# A minibinder against a DUF6455 domain protein from Roseovarius

A single phenylalanine, close to the N terminus, was the only aromatic residue in the site studied on this DUF6455 domain-containing protein from Roseovarius. The rest of the mostly helical surface mixed methionines and aliphatic side chains with polar groups, many of them acidic. All structures and outcomes here were computed, so the effects on binding, however believable, remain unmeasured predictions.

Target sequence: MTNVTFKKHADLVDRMANTLGVDLEEVMMEGRMTMDQLGDAVLSCTGCSCPGDCETWLAARQGSADEAPDYCRNADMLVRLREGKTA

Starting binder, 64 residues: MSRVDRLFAMLIMRALENLEMGRASSRKARHFPAMAEEMLGEPGLSESDRRMAERVYRKARRVL

Co-folded model of the target and the binder:
């Protein structure tokens, strides 16, 4: 098993989106986010140095929060998506 | 099939499409072999997904 990181970070991106009120599959079906942009978001997430802090933060929010943590590289994109904009 | 499994499969499929259309930059393509290897390690991987991941692995190596 050379790298399980991509699936883990796809999960983190998806969980962060849900916590901020964004359904990524719905957004993609509406044409507001492309598969290339999803890939870019996951790659950005793999560059994060604090995934453990991210998991702890997600658990503490119980699926709902107004803002992402300061360290989240996808925060601005997710907020735009929540506002009905494109990624 | 779980939601994260669907998202991961979409990433692999898009990587292959970009490689076949000649649109994958070397910077992004560096990540594709590891992504493909991760999918190939999945339990219960379908034959179709396996062939797709193997093709991603081979094509990405050619642009690196």

The binder met the target mainly through its first two helices and the loop after them. Each variant was built on the reference, meaning the best design so far, and compared with it.

## The first helix and its neighbor

The first variant had glutamate in place of the binder's Asp5, which formed a salt bridge with target Lys7. It came out far behind in the prediction, and the complex could not be placed with any certainty. Since the negative charge was preserved, the extra methylene may have put the carboxylate in an unsuitable spot.

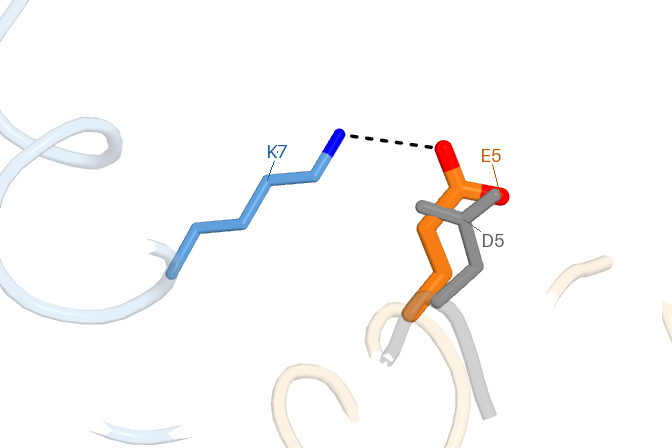
Glutamate in place of Asp5 near target Lys7, with the old side chain gray, the new one orange and target residues blue. In every panel, a dashed line is a polar contact in that particular model; the text counts only contacts that most of the models share.

Glutamate in place of Asp5 was then paired with isoleucine in place of Phe8, a binder residue that also lay against target Lys7. The pair fell far behind in the prediction, again without a dependable binding geometry. Glutamate alone had already been so costly that little could be learned about isoleucine.

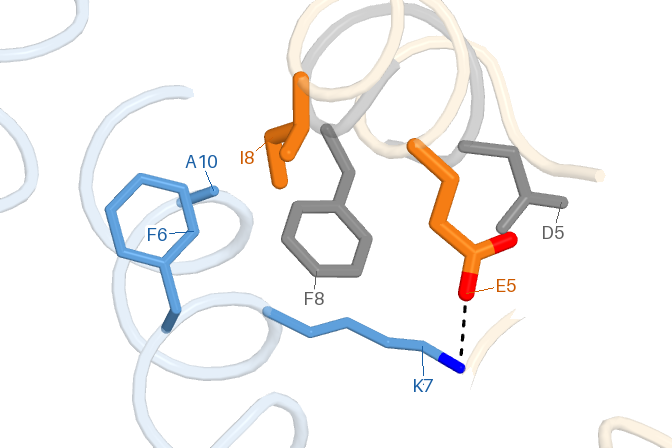
Isoleucine in place of Phe8 and glutamate in place of Asp5, with target Phe6, Lys7 and Ala10.

Next came tryptophan in place of the binder's Met10, which rested against target Met28 and Met35. This variant came out behind in the prediction. The indole kept both neighbors and also reached target Glu25, so touching more of the target was not enough. A flexible methionine may have fitted this patch better than a rigid ring next to a carboxylate.

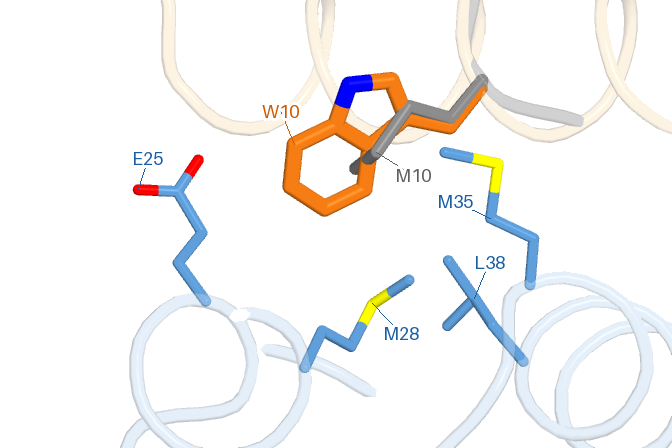
Tryptophan in place of Met10, with target Glu25, Met28, Met35 and Leu38.

On the second helix, isoleucine went in place of the binder's Glu37, which had no lasting contact with the target. The prediction put it far behind, with no reliable arrangement of the two chains. The contacts offered no explanation, though a β-branched, nonpolar residue might have unsettled the binder's own helix.

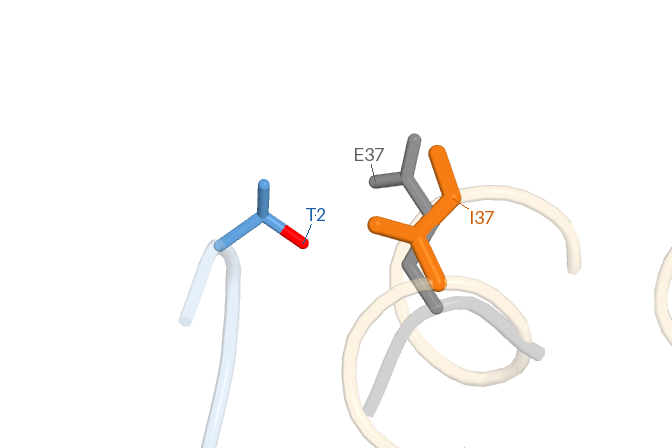
Isoleucine in place of Glu37, laid onto the earlier design's pose, near target Thr2.

## Around the target's Phe6 and Lys7

Glutamine in place of the binder's Asp5 removed the charge that paired with target Lys7. The variant came out behind in the prediction, though less so than glutamate had. The amide only grazed Lys7. Both replacements were longer than aspartate, suggesting that a short side chain suited this position; why the neutral one cost less was unclear.

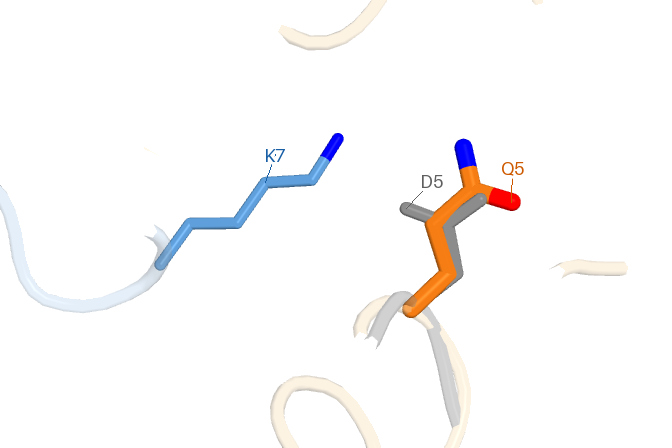
Glutamine in place of Asp5, with target Lys7.

The binder's Glu38 lay against target Phe6 and hydrogen-bonded to the backbone of target Phe6 and Lys7. With lysine in place of Glu38, the design landed far behind in the prediction, and its position on the target became uncertain. A carboxylate can accept hydrogen bonds from backbone NH groups, whereas lysine cannot, and the new positive charge near target Lys7 may have added to the cost.

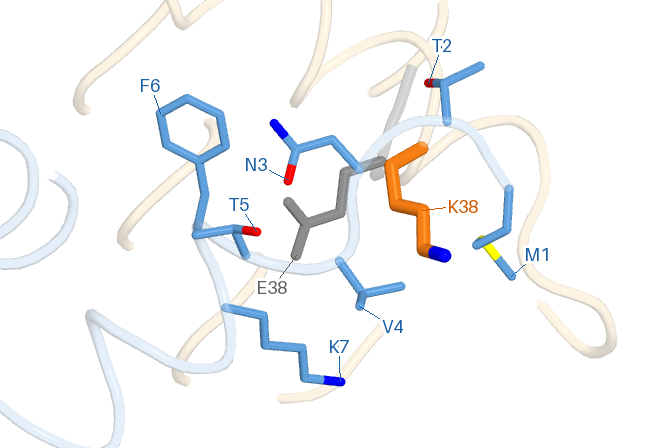
Lysine in place of Glu38, laid onto the earlier design's pose, with target residues Met1 through Lys7.

Another variant combined phenylalanine in place of Glu38 with tryptophan in place of Glu42, a binder loop residue that leaned on target Lys7 and formed a salt bridge with it. It too came out far behind in the prediction, and no trustworthy complex emerged. Neither aromatic side chain could supply a carboxylate, a likely reason, but their separate effects could not be resolved.

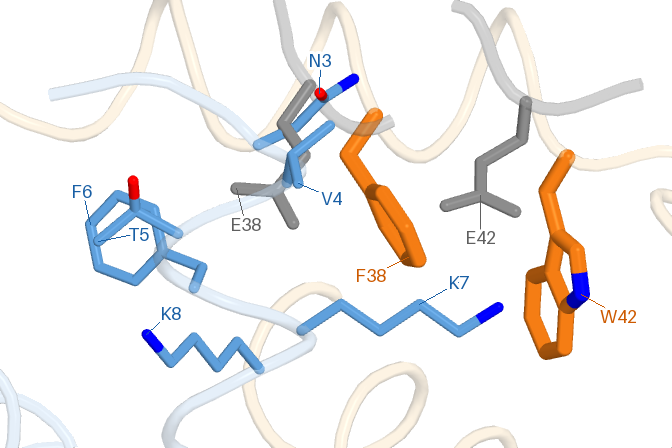
Phenylalanine in place of Glu38 and tryptophan in place of Glu42, with target residues Asn3 through Lys8.

## The acidic cluster and the flanks of the interface

The binder's Arg3 lay across target Asp14 and Glu25 and formed salt bridges with both, as well as with target Asp23. Lysine in place of Arg3 came out about level in the prediction. It kept the packing and the bridges to the aspartates, but lost the bridge to Glu25, while binder Met13 slipped away from target Met35. A long, positively charged side chain appeared to be sufficient here. The reference stayed as it was, with arginine.

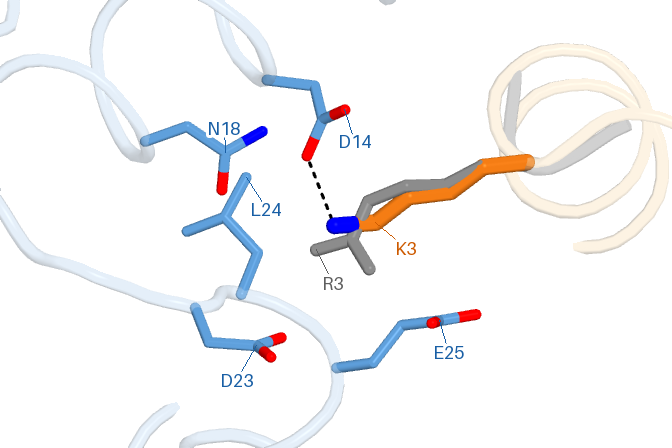
Lysine in place of Arg3, with target Asp14, Asp23 and Glu25.

Glutamine in place of Phe8, the binder's ring against target Lys7, was tried together with asparagine in place of Glu37, which had no steady partner on the target. The result was far behind in the prediction, with the docking left in doubt. Losing the ring could have mattered, but the earlier substitution of Glu37 alone had been very costly too, so either might have been responsible.

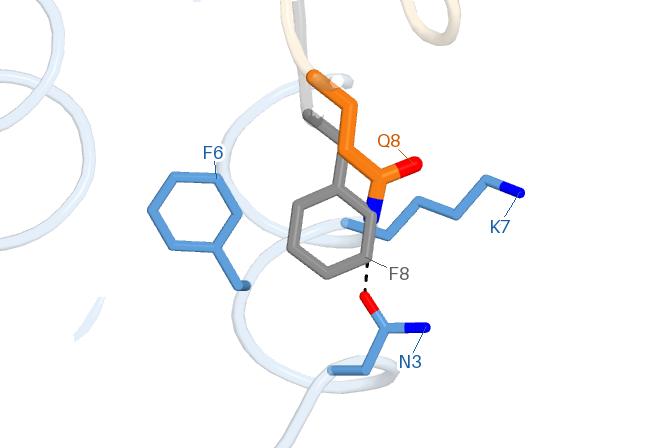
Glutamine in place of Phe8, with target Asn3, Phe6 and Lys7.

Tryptophan in place of the binder's Arg3 put an indole where the guanidinium had met target Asp14, Asp23 and Glu25. This variant finished far behind in the prediction and had no well-defined binding mode. Unlike lysine, the neutral ring presumably left the clustered carboxylates without a countercharge.

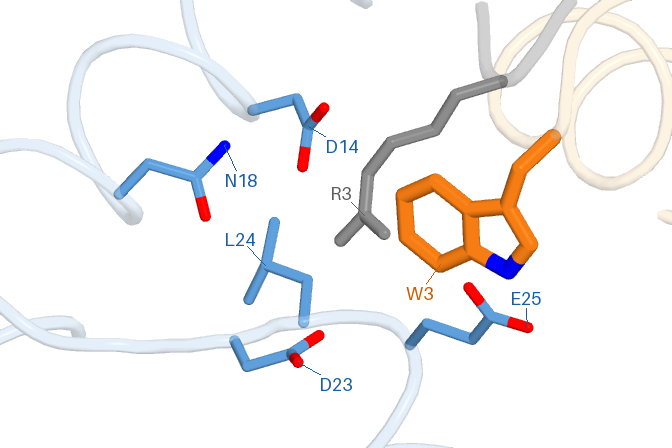
Tryptophan in place of Arg3, with target Asp14, Asp23, Leu24 and Glu25.

Glutamate in place of Arg3 reversed the binder's charge at that same cluster. It was accompanied by isoleucine in place of His31, which touched target Phe6 and Leu43. Together they came out far behind in the prediction, and the binder could not be located reliably. Repulsion between carboxylates was a natural suspect, although isoleucine's share remained unknown.

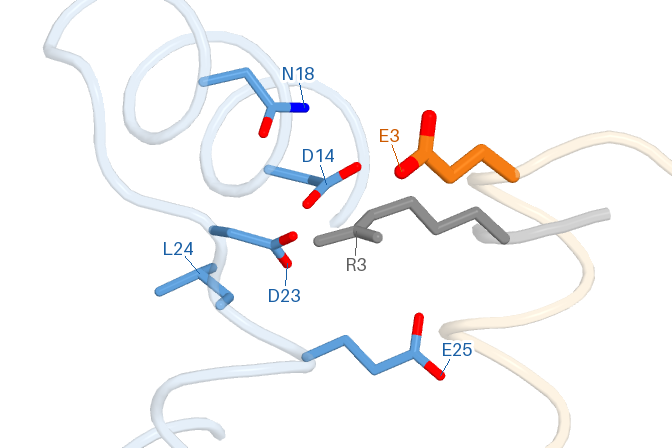
Glutamate in place of Arg3, with target Asp14, Asp23 and Glu25.

Phenylalanine in place of the binder's Arg3 offered those acidic target residues a smaller ring than tryptophan, with no polar group. Once more the prediction left the variant far behind, without a credible complex. Only lysine had matched arginine at this position, which pointed to positive charge as the requirement.

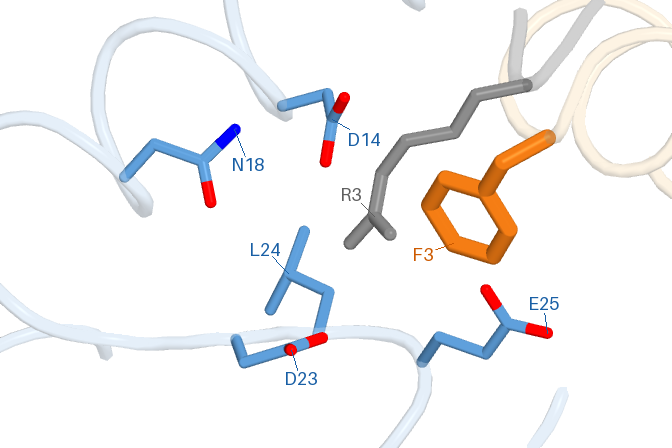
Phenylalanine in place of Arg3, with target Asp14, Asp23, Leu24 and Glu25.

## Facing the target's Met35 and Asp36

The next variant had methionine in place of the binder's Phe8, beside target Lys7, and lysine in place of its Asn18, which hydrogen-bonded to target Asp36. It came out far behind in the prediction, and the model gave no convincing placement. Lysine might have been expected to suit an aspartate, but its effect could not be separated from the loss of the ring. Every variant lacking Phe8 had fared badly, though always with a second substitution present.

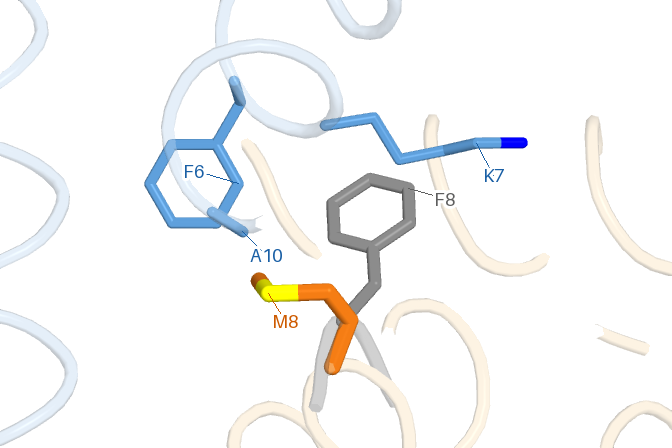
Methionine in place of Phe8, with target Phe6, Lys7 and Ala10.

The binder's Arg14 lay along target Met35 and Asp36 and formed a salt bridge with the latter. Tryptophan in place of Arg14 came out ahead in the prediction. The indole kept both neighbors, traded the salt bridge for a hydrogen bond to Asp36, and extended to target Gly39 and Leu43. Glycine leaves an opening on a helix surface, and a flat ring probably covered it well while still offering an NH to the aspartate.

Elsewhere, binder Ala34 gained contact with target Phe6, while binder Val4 lost target Ala10 and binder Leu11 lost target Leu38. This variant became the reference, and Trp14 was carried forward.

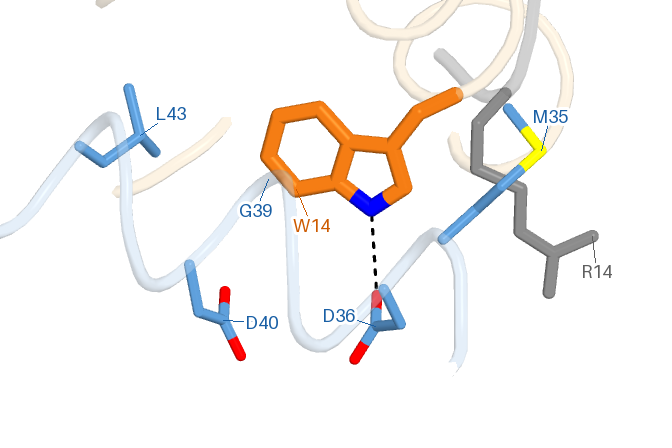
Tryptophan in place of Arg14, with target Met35, Asp36, Gly39, Asp40 and Leu43.

In the new reference, the binder's Asn18 only brushed target Asp36, and its Pro33, in the second helix, made no regular contact with the target. Glutamine in place of Asn18 and leucine in place of Pro33 were introduced together. The prediction put this variant far ahead. Gln18 formed a hydrogen bond to Asp36, while Leu33 still had no steady partner. Binder Phe8 gained target Val4 and Phe6, and binder Leu11 also reached target Phe6. Meanwhile, binder Met10, Met13 and His31 lost their contacts with target Met28, Met35 and Phe6, respectively.

The longer amide may have reached the aspartate more easily, and removing a proline may have steadied the helix, but neither substitution could be credited alone. Both were carried forward in the new reference.

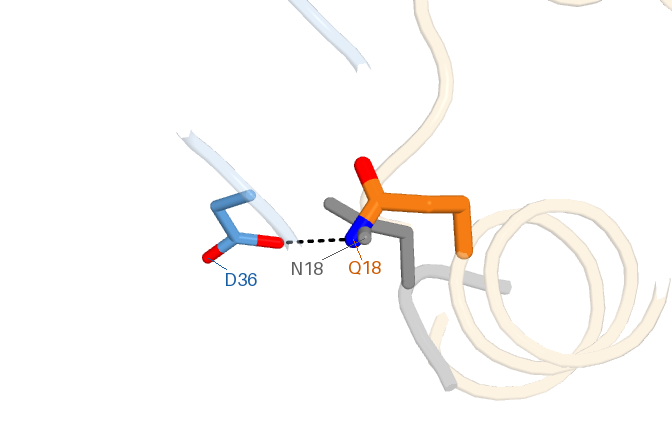
Glutamine in place of Asn18, with target Asp36.

Alanine in place of the binder's Val4, which touched target Lys7 and Asp11, was combined with glutamate in place of its Leu11, which nestled against target Phe6, Met35 and Leu38. This variant came out far behind the reference in the prediction, with no secure orientation on the target. Burying a carboxylate among nonpolar side chains was a likely cause, though trimming the valine could also have contributed.

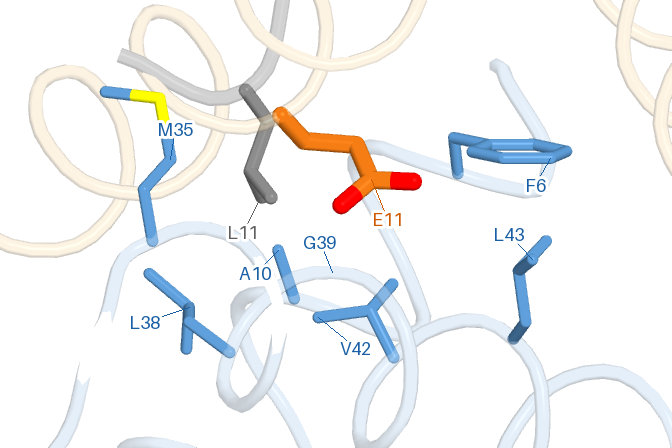
Glutamate in place of Leu11, with target Phe6, Met35, Leu38 and Val42.

## The design as a whole

The best design carried Trp14, Gln18 and Leu33. It came out far ahead of the starting binder in the prediction, with a confidently modelled interface.

Final sequence: MSRVDRLFAMLIMWALEQLEMGRASSRKARHFLAMAEEMLGEPGLSESDRRMAERVYRKARRVL

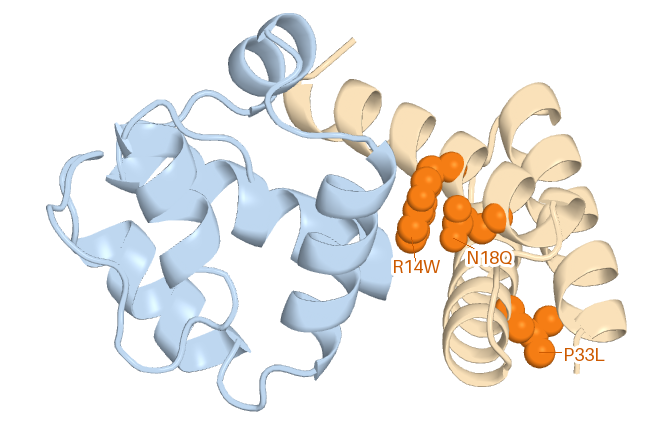
The whole final complex, with the target pale blue, the binder pale orange and the side chains that differ from the start as orange spheres.

## What the target wanted from a binder

The predictions favored a nonpolar center with charged edges. In the final model, binder Phe8, Leu11 and Met35 gathered around target Phe6, and binder Met10 and Leu11 met target Met35. Methionine was preferred to tryptophan at binder position 10. Tryptophan did suit position 14, over target Gly39 and hydrogen-bonded to Asp36. Glutamine at 18 and leucine at 33 were favored as a pair.

At one edge, target Asp14, Asp23 and Glu25 called for arginine or lysine at binder position 3. At the other, the predictions favored a short aspartate at position 5, facing target Lys7, and keeping the glutamates at 38 and 42, which ended up hydrogen-bonded to the target's N-terminal residues. Binder Arg6 and Lys28 formed salt bridges with target Glu25 and Asp40, but were never varied.

The changes to avoid, by these predictions, were aromatic rings at binder position 3, glutamate or glutamine at 5, lysine at 38, and isoleucine at 37, even though that position lacked a steady target contact. Replacing Phe8, or placing an acid at 3 or 11, also looked unfavorable, but was only tested alongside other substitutions.